An arginine on a target helix, accompanied by a serine, a second arginine and several leucines, marks the site considered here. The target is the transcription elongation factor GreA/GreB C-terminal domain-containing protein from Actinomycetes, and its partner is a 68-residue minibinder.

Target sequence: MSERQTPDADTKRRVVDALTERVREELAATQAKVDSEQAASELDPEDVVRADDQSQADDAGDLKPLLERSASRQQEILDAIEALDFSETDTARPGAVIGFDGDRYVLGVVADAFEVDGITYEGIAPDAPVAAAVDGLSAGDSFPIGTRTVRLDFVI

Starting binder sequence: MSREEKIKEIIELQEKIVKLLKRLKRMYEKNDGGKNMLPYPKKEVENVLEDIEIAILEIKQLIEELKQ

The predicted pose of the binder on its target:
């Protein structure tokens, strides 16, 4: 597939929907595990045996607090998605889908690579240096990445 | 949860760990290589490492339950 084909508005909508659905599914799965750990803890007389804790490095694997942090991170990502403006834009800003170096990104959200219509997208965290470097730029503009100068292929 | 369900969950957790390790490998490659992207923030790498740790602890817990 040509790397130069610009996604259209329908594609952007599908990208946002896929990202949102993925995060919601991950959160639901993690929350179910938190709920399962909570239920077991409330009825398990061994709760006292495992409770005293940071002093046992192997029990630093207190699973419930770790699952709760993971769920909290996933909720923060979902909240960020819901707060972003995904309307079409000619300038890079949080909520834009942008391309450079033949790759595609959703600007302003943490996301591992995912595919839509066989094409890979990845999130650019809002605090990543590249997010600041592209802010306000348009297709055809250049910006630094490390020691390189890179051209912004598209913004939508 | 049945013995069979616990074994299935362990398999799924192993698959999740493989996916997280692949993500971690990509993150290190981009952070160290300086090729196409600026480095991932340190916090993002730490969060992936924590998710791997969670999955490992879940497997450990399931194995202990199977021993009983």
């Amino acid at each position: 597939m040509s790397e130069r084909q610009t996604p259209d508005a329908d594609t952007k909508r599908r990208v946002v929907d896929a990202l949102t659905e993925r995060v919601r599914e991950e959160l639901a799965a993690t929350q179910a595990k938190v709920d399962s750990e909570q239920a077991a803890s409330e009825l398990d007389p061994e709760d006292v045996v495992r409770a005293d804790d940071q002093s046992q490095a192997d029990d630093a694997g207190d699973l419930k607090p770790l699952l709760e942090r993971s769920a909290s991170r996933q909720q923060e990502i979902l909240d960020a998605i819901e707060a972003l403006d995904f309307s079409e834009t000619d300038t890079a800003r949080p909520g834009a889908v942008i391309g450079f170096d033949g790759d595609r990104y959703v600007l302003g959200v943490v996301a591992d690579a995912f595919e839509v219509d066989g094409i890979t997208y990845e999130g650019i965290a809002p605090d990543a240096p590249v997010a600041a470097a592209v802010d306000g730029l348009s297709a055809g503009d250049s910006f630094p990445i490390g020691t390189r100068t890179v051209r912004l292929d598209f913004v939508i | 949860m049945s013995r069979e369900e616990k074994i299935k969950e362990i398999i799924e957790l192993q698959e999740k760990i493989v996916k997280l390790l692949k993500r971690l490998k990509r993150m290190y490659e981009k952070n160290d290589g300086g090729k196409n992207m600026l480095p991932y923030p340190k916090k993002e790498v730490e969060n992936v490492l924590e998710d791997i740790e969670i999955a490992i602890l879940e497997i450990k817990q399931l194995i202990e339950e199977l021993k009983q």

Every structure and binding outcome described here is computed, not measured. Each mutant is made from and compared with the baseline, the best design so far. Replacements are always in the binder.

The predicted consequence of N47D is stronger binding. On binder helix 2, asparagine rests against target R73; aspartate keeps that contact and adds a salt bridge, plausibly supplying a complementary charge without extra bulk. The binder loop also gains contacts with target F100, Y105 and G146. N47D is carried forward.

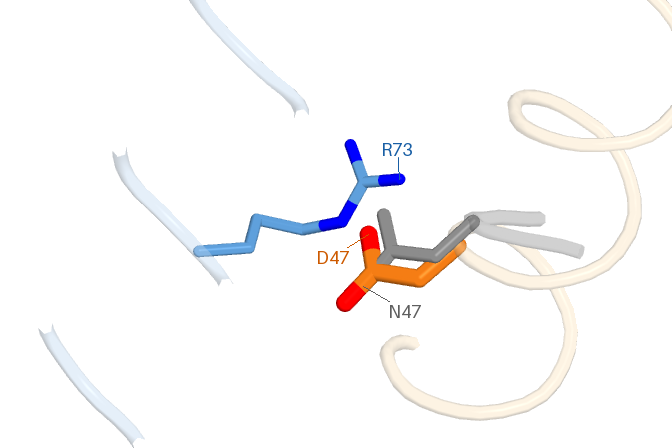
N47D beside target R73, with the old side chain gray, the new one orange and target residues blue. Throughout, dashed lines are the polar contacts of just the one model drawn; the discussion ignores those that don't recur across predictions.

With R23F/M37N, modelled affinity worsens. On helix 1, F23 still touches target D112 but cannot form the arginine's salt bridge. In the loop, the shorter, polar N37 only grazes target I145 and G146, where methionine packs. Either loss could be responsible.

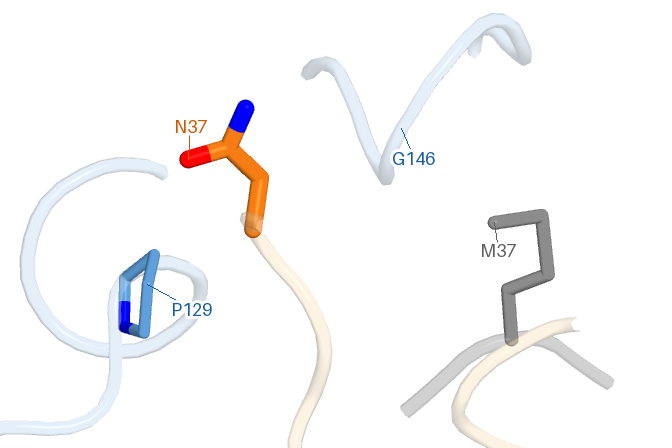
M37N near target P129 and G146, with the old binder superimposed on the new pose.

The R23K/E53D mutant is predicted to bind less tightly than the baseline. K23 retains the salt bridge to target D112, but binder R26 loses its own. On helix 2, D53 gives up glutamate's marginal contact with target L66. Conserving charge evidently need not conserve the surrounding interactions.

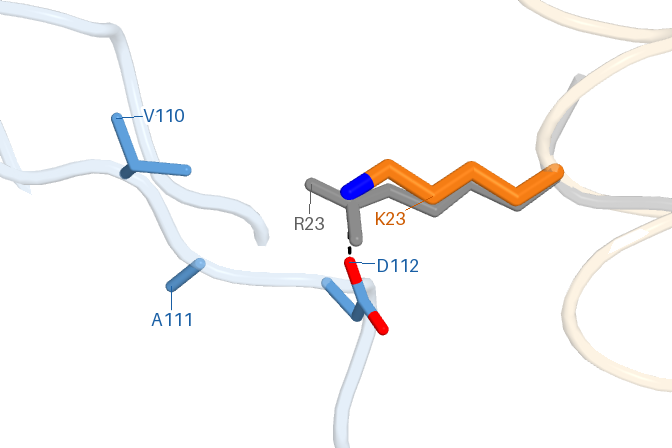
R23K with target V110, A111 and D112.

E9D/E58M is expected to make the binder inferior to the baseline. Both glutamates, one on each of helices 1 and 2, form salt bridges with target K33. The shorter D9 has no stable contact, while neutral M58 keeps only the packing against target K33 and L63. Depriving the lysine of both partners probably explains the decline.

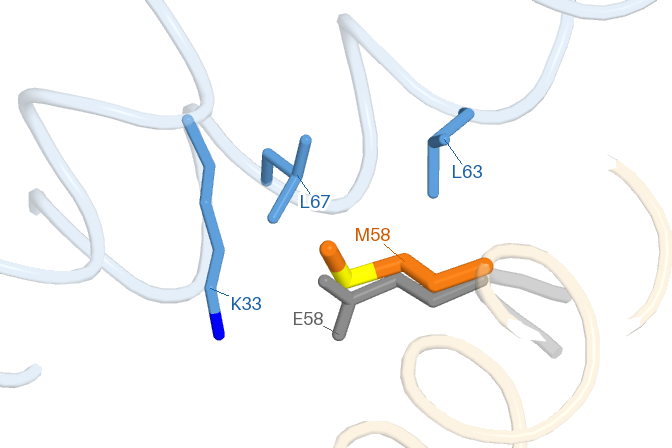
E58M with target K33, L63 and L67.

The model indicates that Y40F/L57K greatly weakens the interface. In the baseline, binder loop residue Y40 hydrogen-bonds to target E122, and L57 on helix 2 brushes target L63 and L66. The mutant removes the bonding hydroxyl and introduces a charge near leucines, but it cannot be placed reliably, so neither explanation is established.

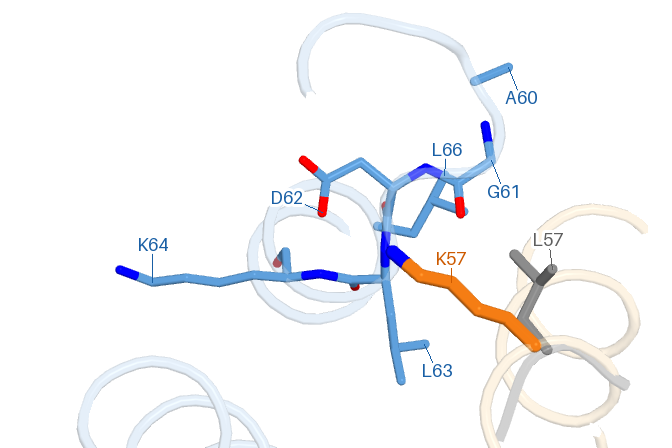
L57K superimposed on the earlier design's pose, near target G61, D62, L63 and L66.

For predicted binding, E50L/Q61N is harmful. On helix 2, L50 lies against target L66, R69 and S70 but forfeits glutamate's salt bridges to R69 and R73. The shorter N61 loses the hydrogen bond to target E37. The added packing apparently fails to repay these polar losses.

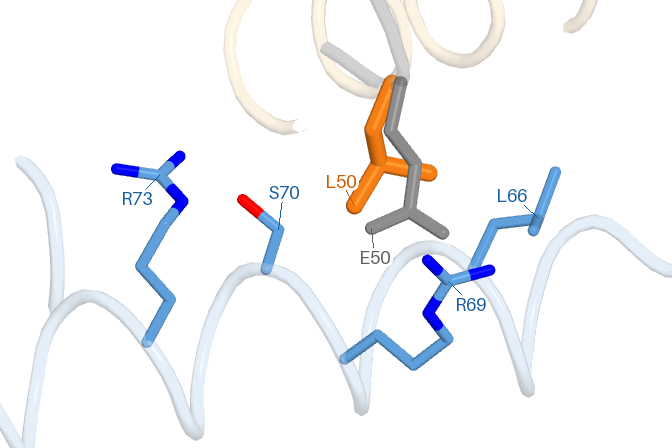
E50L with target L66, R69, S70 and R73.

The computed consequence of R26Y is much weaker binding. From helix 1, arginine forms salt bridges with target D112 and E122, whereas tyrosine scarcely reaches E122. This single replacement suggests that the acidic pair needs a positive partner here.

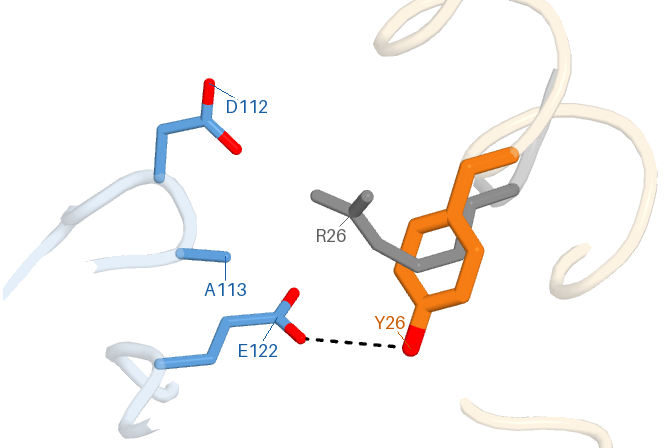
R26Y with target D112, A113 and E122.

With P39F/E44Y, predicted affinity improves. In the binder loop, proline contacts target P129, whereas phenylalanine reaches a hydrophobic cluster of target F100, Y105, V130 and I145. On helix 2, Y44 keeps glutamate's contact with target V110, adds A125 and D127, and hydrogen-bonds to D127. Binder L38 also gains a backbone hydrogen bond with target V130, and binder K43 a salt bridge with target D127. Both rings plausibly bury more surface, although their contributions cannot be separated. Both join the baseline.

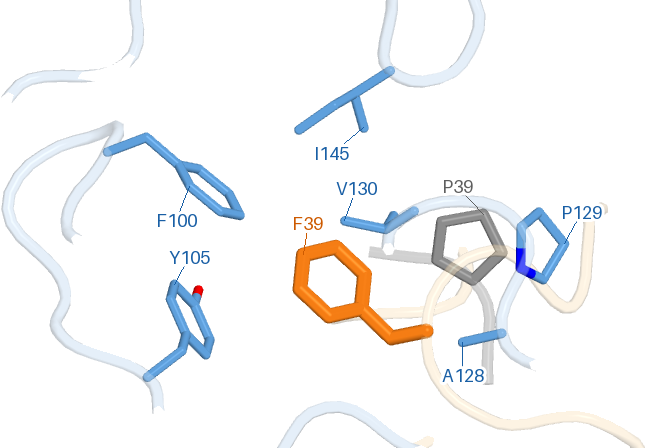
P39F with target F100, Y105, P129, V130 and I145.

The P41D/D47R mutant is predicted to bind far less tightly than the baseline. The loop proline, which rests on target D127 and A128, becomes an acid close to D127. R47 still touches target R73, but opposes it with a positive charge in place of a salt bridge. Repulsion at either or both sites is the likely cause.

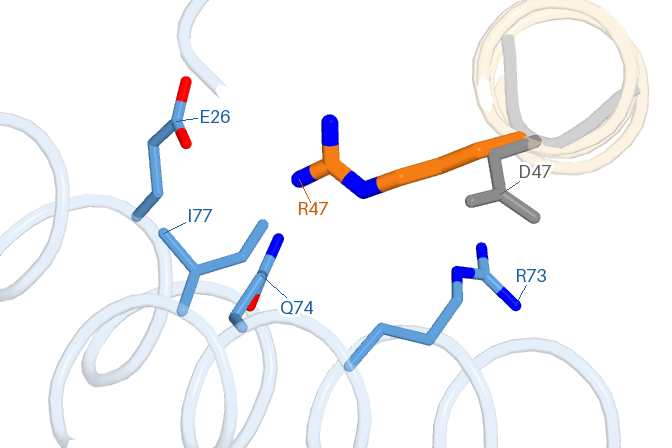
D47R with target E26, R73, Q74 and I77.

L38V/I54T is expected to leave binding on par with the baseline. In the loop, V38 trades packing against target P129 for V130 while keeping the I145 contact and the backbone hydrogen bond. On helix 2, T54 meets target L66 and L67 as isoleucine does, which may explain the tolerance. Neither replacement is retained.

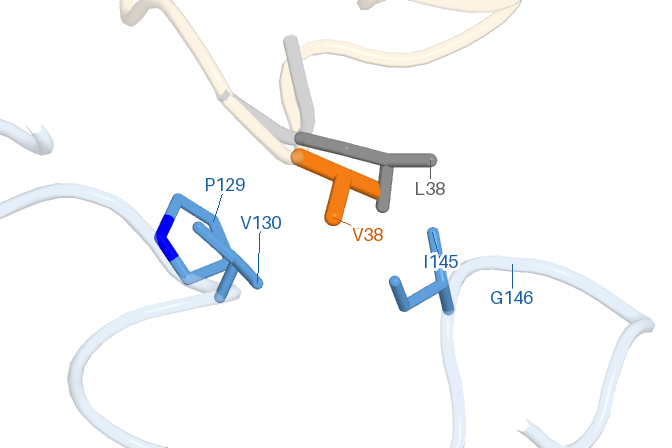
L38V with target P129, V130, I145 and G146.

The model indicates that K30R leaves interface strength about the same. On helix 1, either side chain forms a salt bridge with target D103 and a hydrogen bond with Y105. Arginine additionally pairs with target E122 and leans on Y105, yet these contacts bring no clear benefit. Lysine stays.

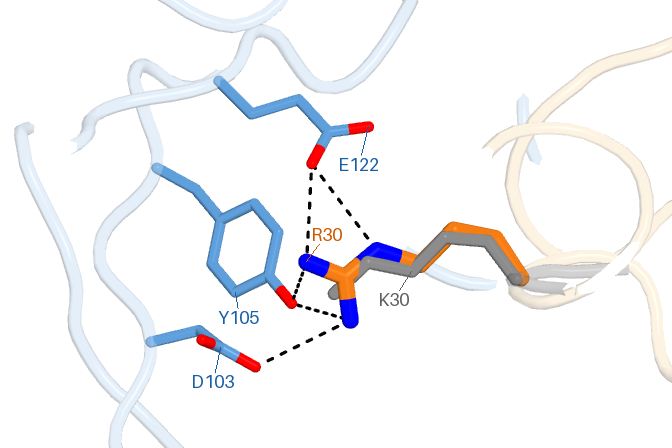
K30R with target D103, Y105 and E122.

For modelled binding, E50P/I54L is detrimental. P50 loses glutamate's contacts with target L66, R69 and R73, and binder D47 loses its salt bridge too. Proline may also distort helix 2 because it lacks a backbone amide hydrogen. L54 preserves packing against target L66 and L67, making position 50 the likelier cause.

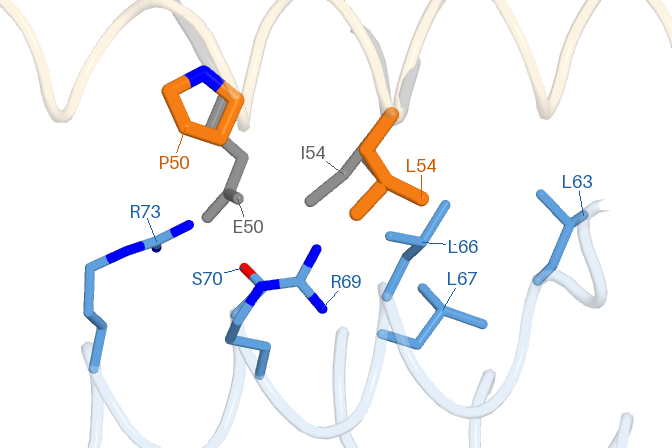
E50P and I54L with target L66, L67, R69 and R73.

The predicted consequence of L38A/I54M is preserved binding. A38 sheds the packing against target P129 and I145 but keeps the hydrogen bond to V130, suggesting that the backbone matters most here. M54 adds target S70 to the existing L66 and L67 contacts. The baseline is unchanged.

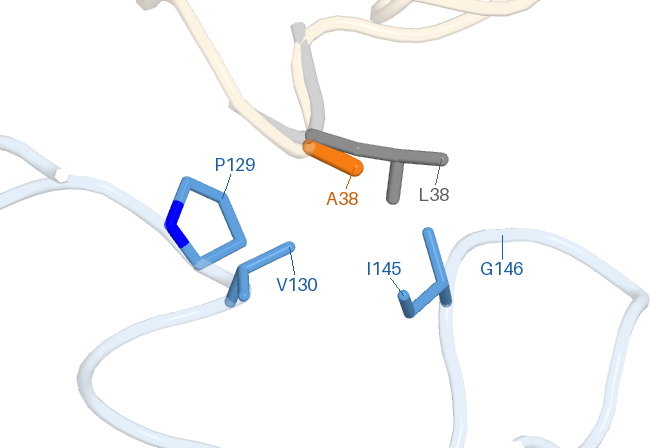
L38A with target P129, V130, I145 and G146.

With R23F/L57M, computed affinity improves. F23 again touches target D112 without a salt bridge. Position 57 shifts from target G61 to L63 and L66, a nonpolar surface that should suit flexible methionine. Binder K30, F39 and Y40 gain contacts with target E122, I124 and V110, respectively. Since R23F also occurs in a poorer mutant, L57M may drive the gain, but neither is tested alone. Both are carried forward.

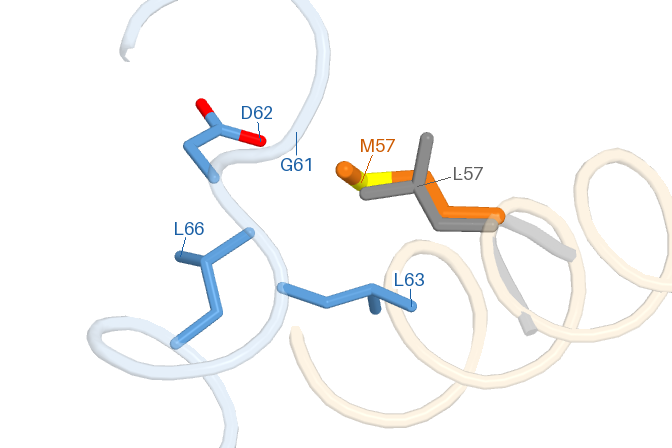
L57M with target G61, D62, L63 and L66.

The F39L mutant is predicted to bind less tightly than the baseline. Leucine keeps the loop's contacts with target Y105 and V130 but loses F100 and I124, presumably because it is too small to span the cluster.

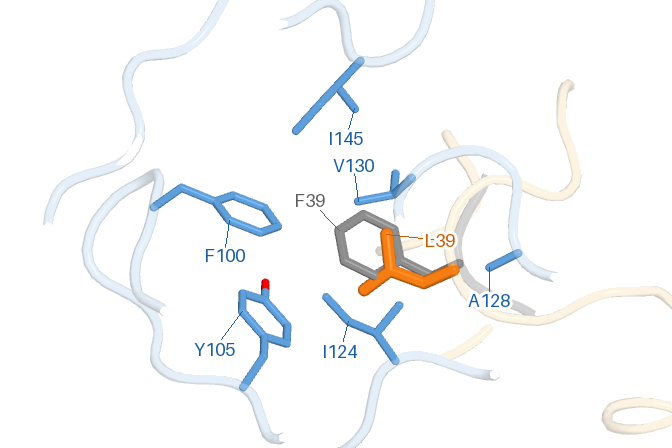
F39L with target F100, Y105, I124 and V130.

F39M is expected to give a poorer binder than the baseline. Methionine touches target F100, Y105, I124 and V130 just as phenylalanine does, so these contacts do not explain the result, although binder R26 loses packing against target A113. A rigid, flat ring may fill the site better than either aliphatic chain.

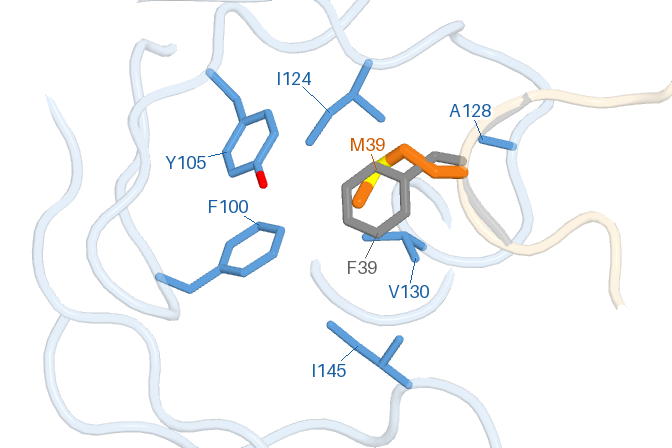
F39M with target F100, Y105, I124 and V130.

The best design overall is R23F/P39F/E44Y/N47D/L57M. It is predicted to bind far better than the starting design, and its interface is modelled with confidence.

Final binder sequence: MSREEKIKEIIELQEKIVKLLKFLKRMYEKNDGGKNMLFYPKKYVEDVLEDIEIAIMEIKQLIEELKQ

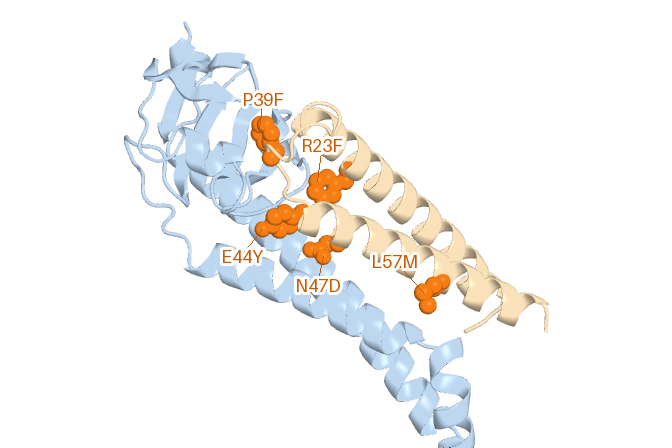
The final complex, with the target pale blue, the binder pale orange and side chains that differ from the start as orange spheres.

The predictions favor a binder that complements the target's separate charged patches. Acidic binder residues D47, E50 and D51 surround target R73, with E50 also reaching R69, and binder E9 and E58 pair with target K33. Basic binder residues face the acids: R26 meets target D112, K30 meets D103 and E122, and K43 meets D127.

For packing, they favor phenylalanine at binder position 39 against target F100, Y105, I124 and V130, together with tyrosine at 44 over target V110, A125 and D127. Binder Y40 and P41 remain in the loop, and M57, favored in combination with F23, covers target L63 and L66. Binder positions 38 and 54 appear to tolerate several side chains. The predictions disfavor replacing R26 with tyrosine or F39 with an aliphatic residue, as well as combinations that strip acidic partners from target K33 or R73, put proline into helix 2, or set like charges beside target R73 and D127.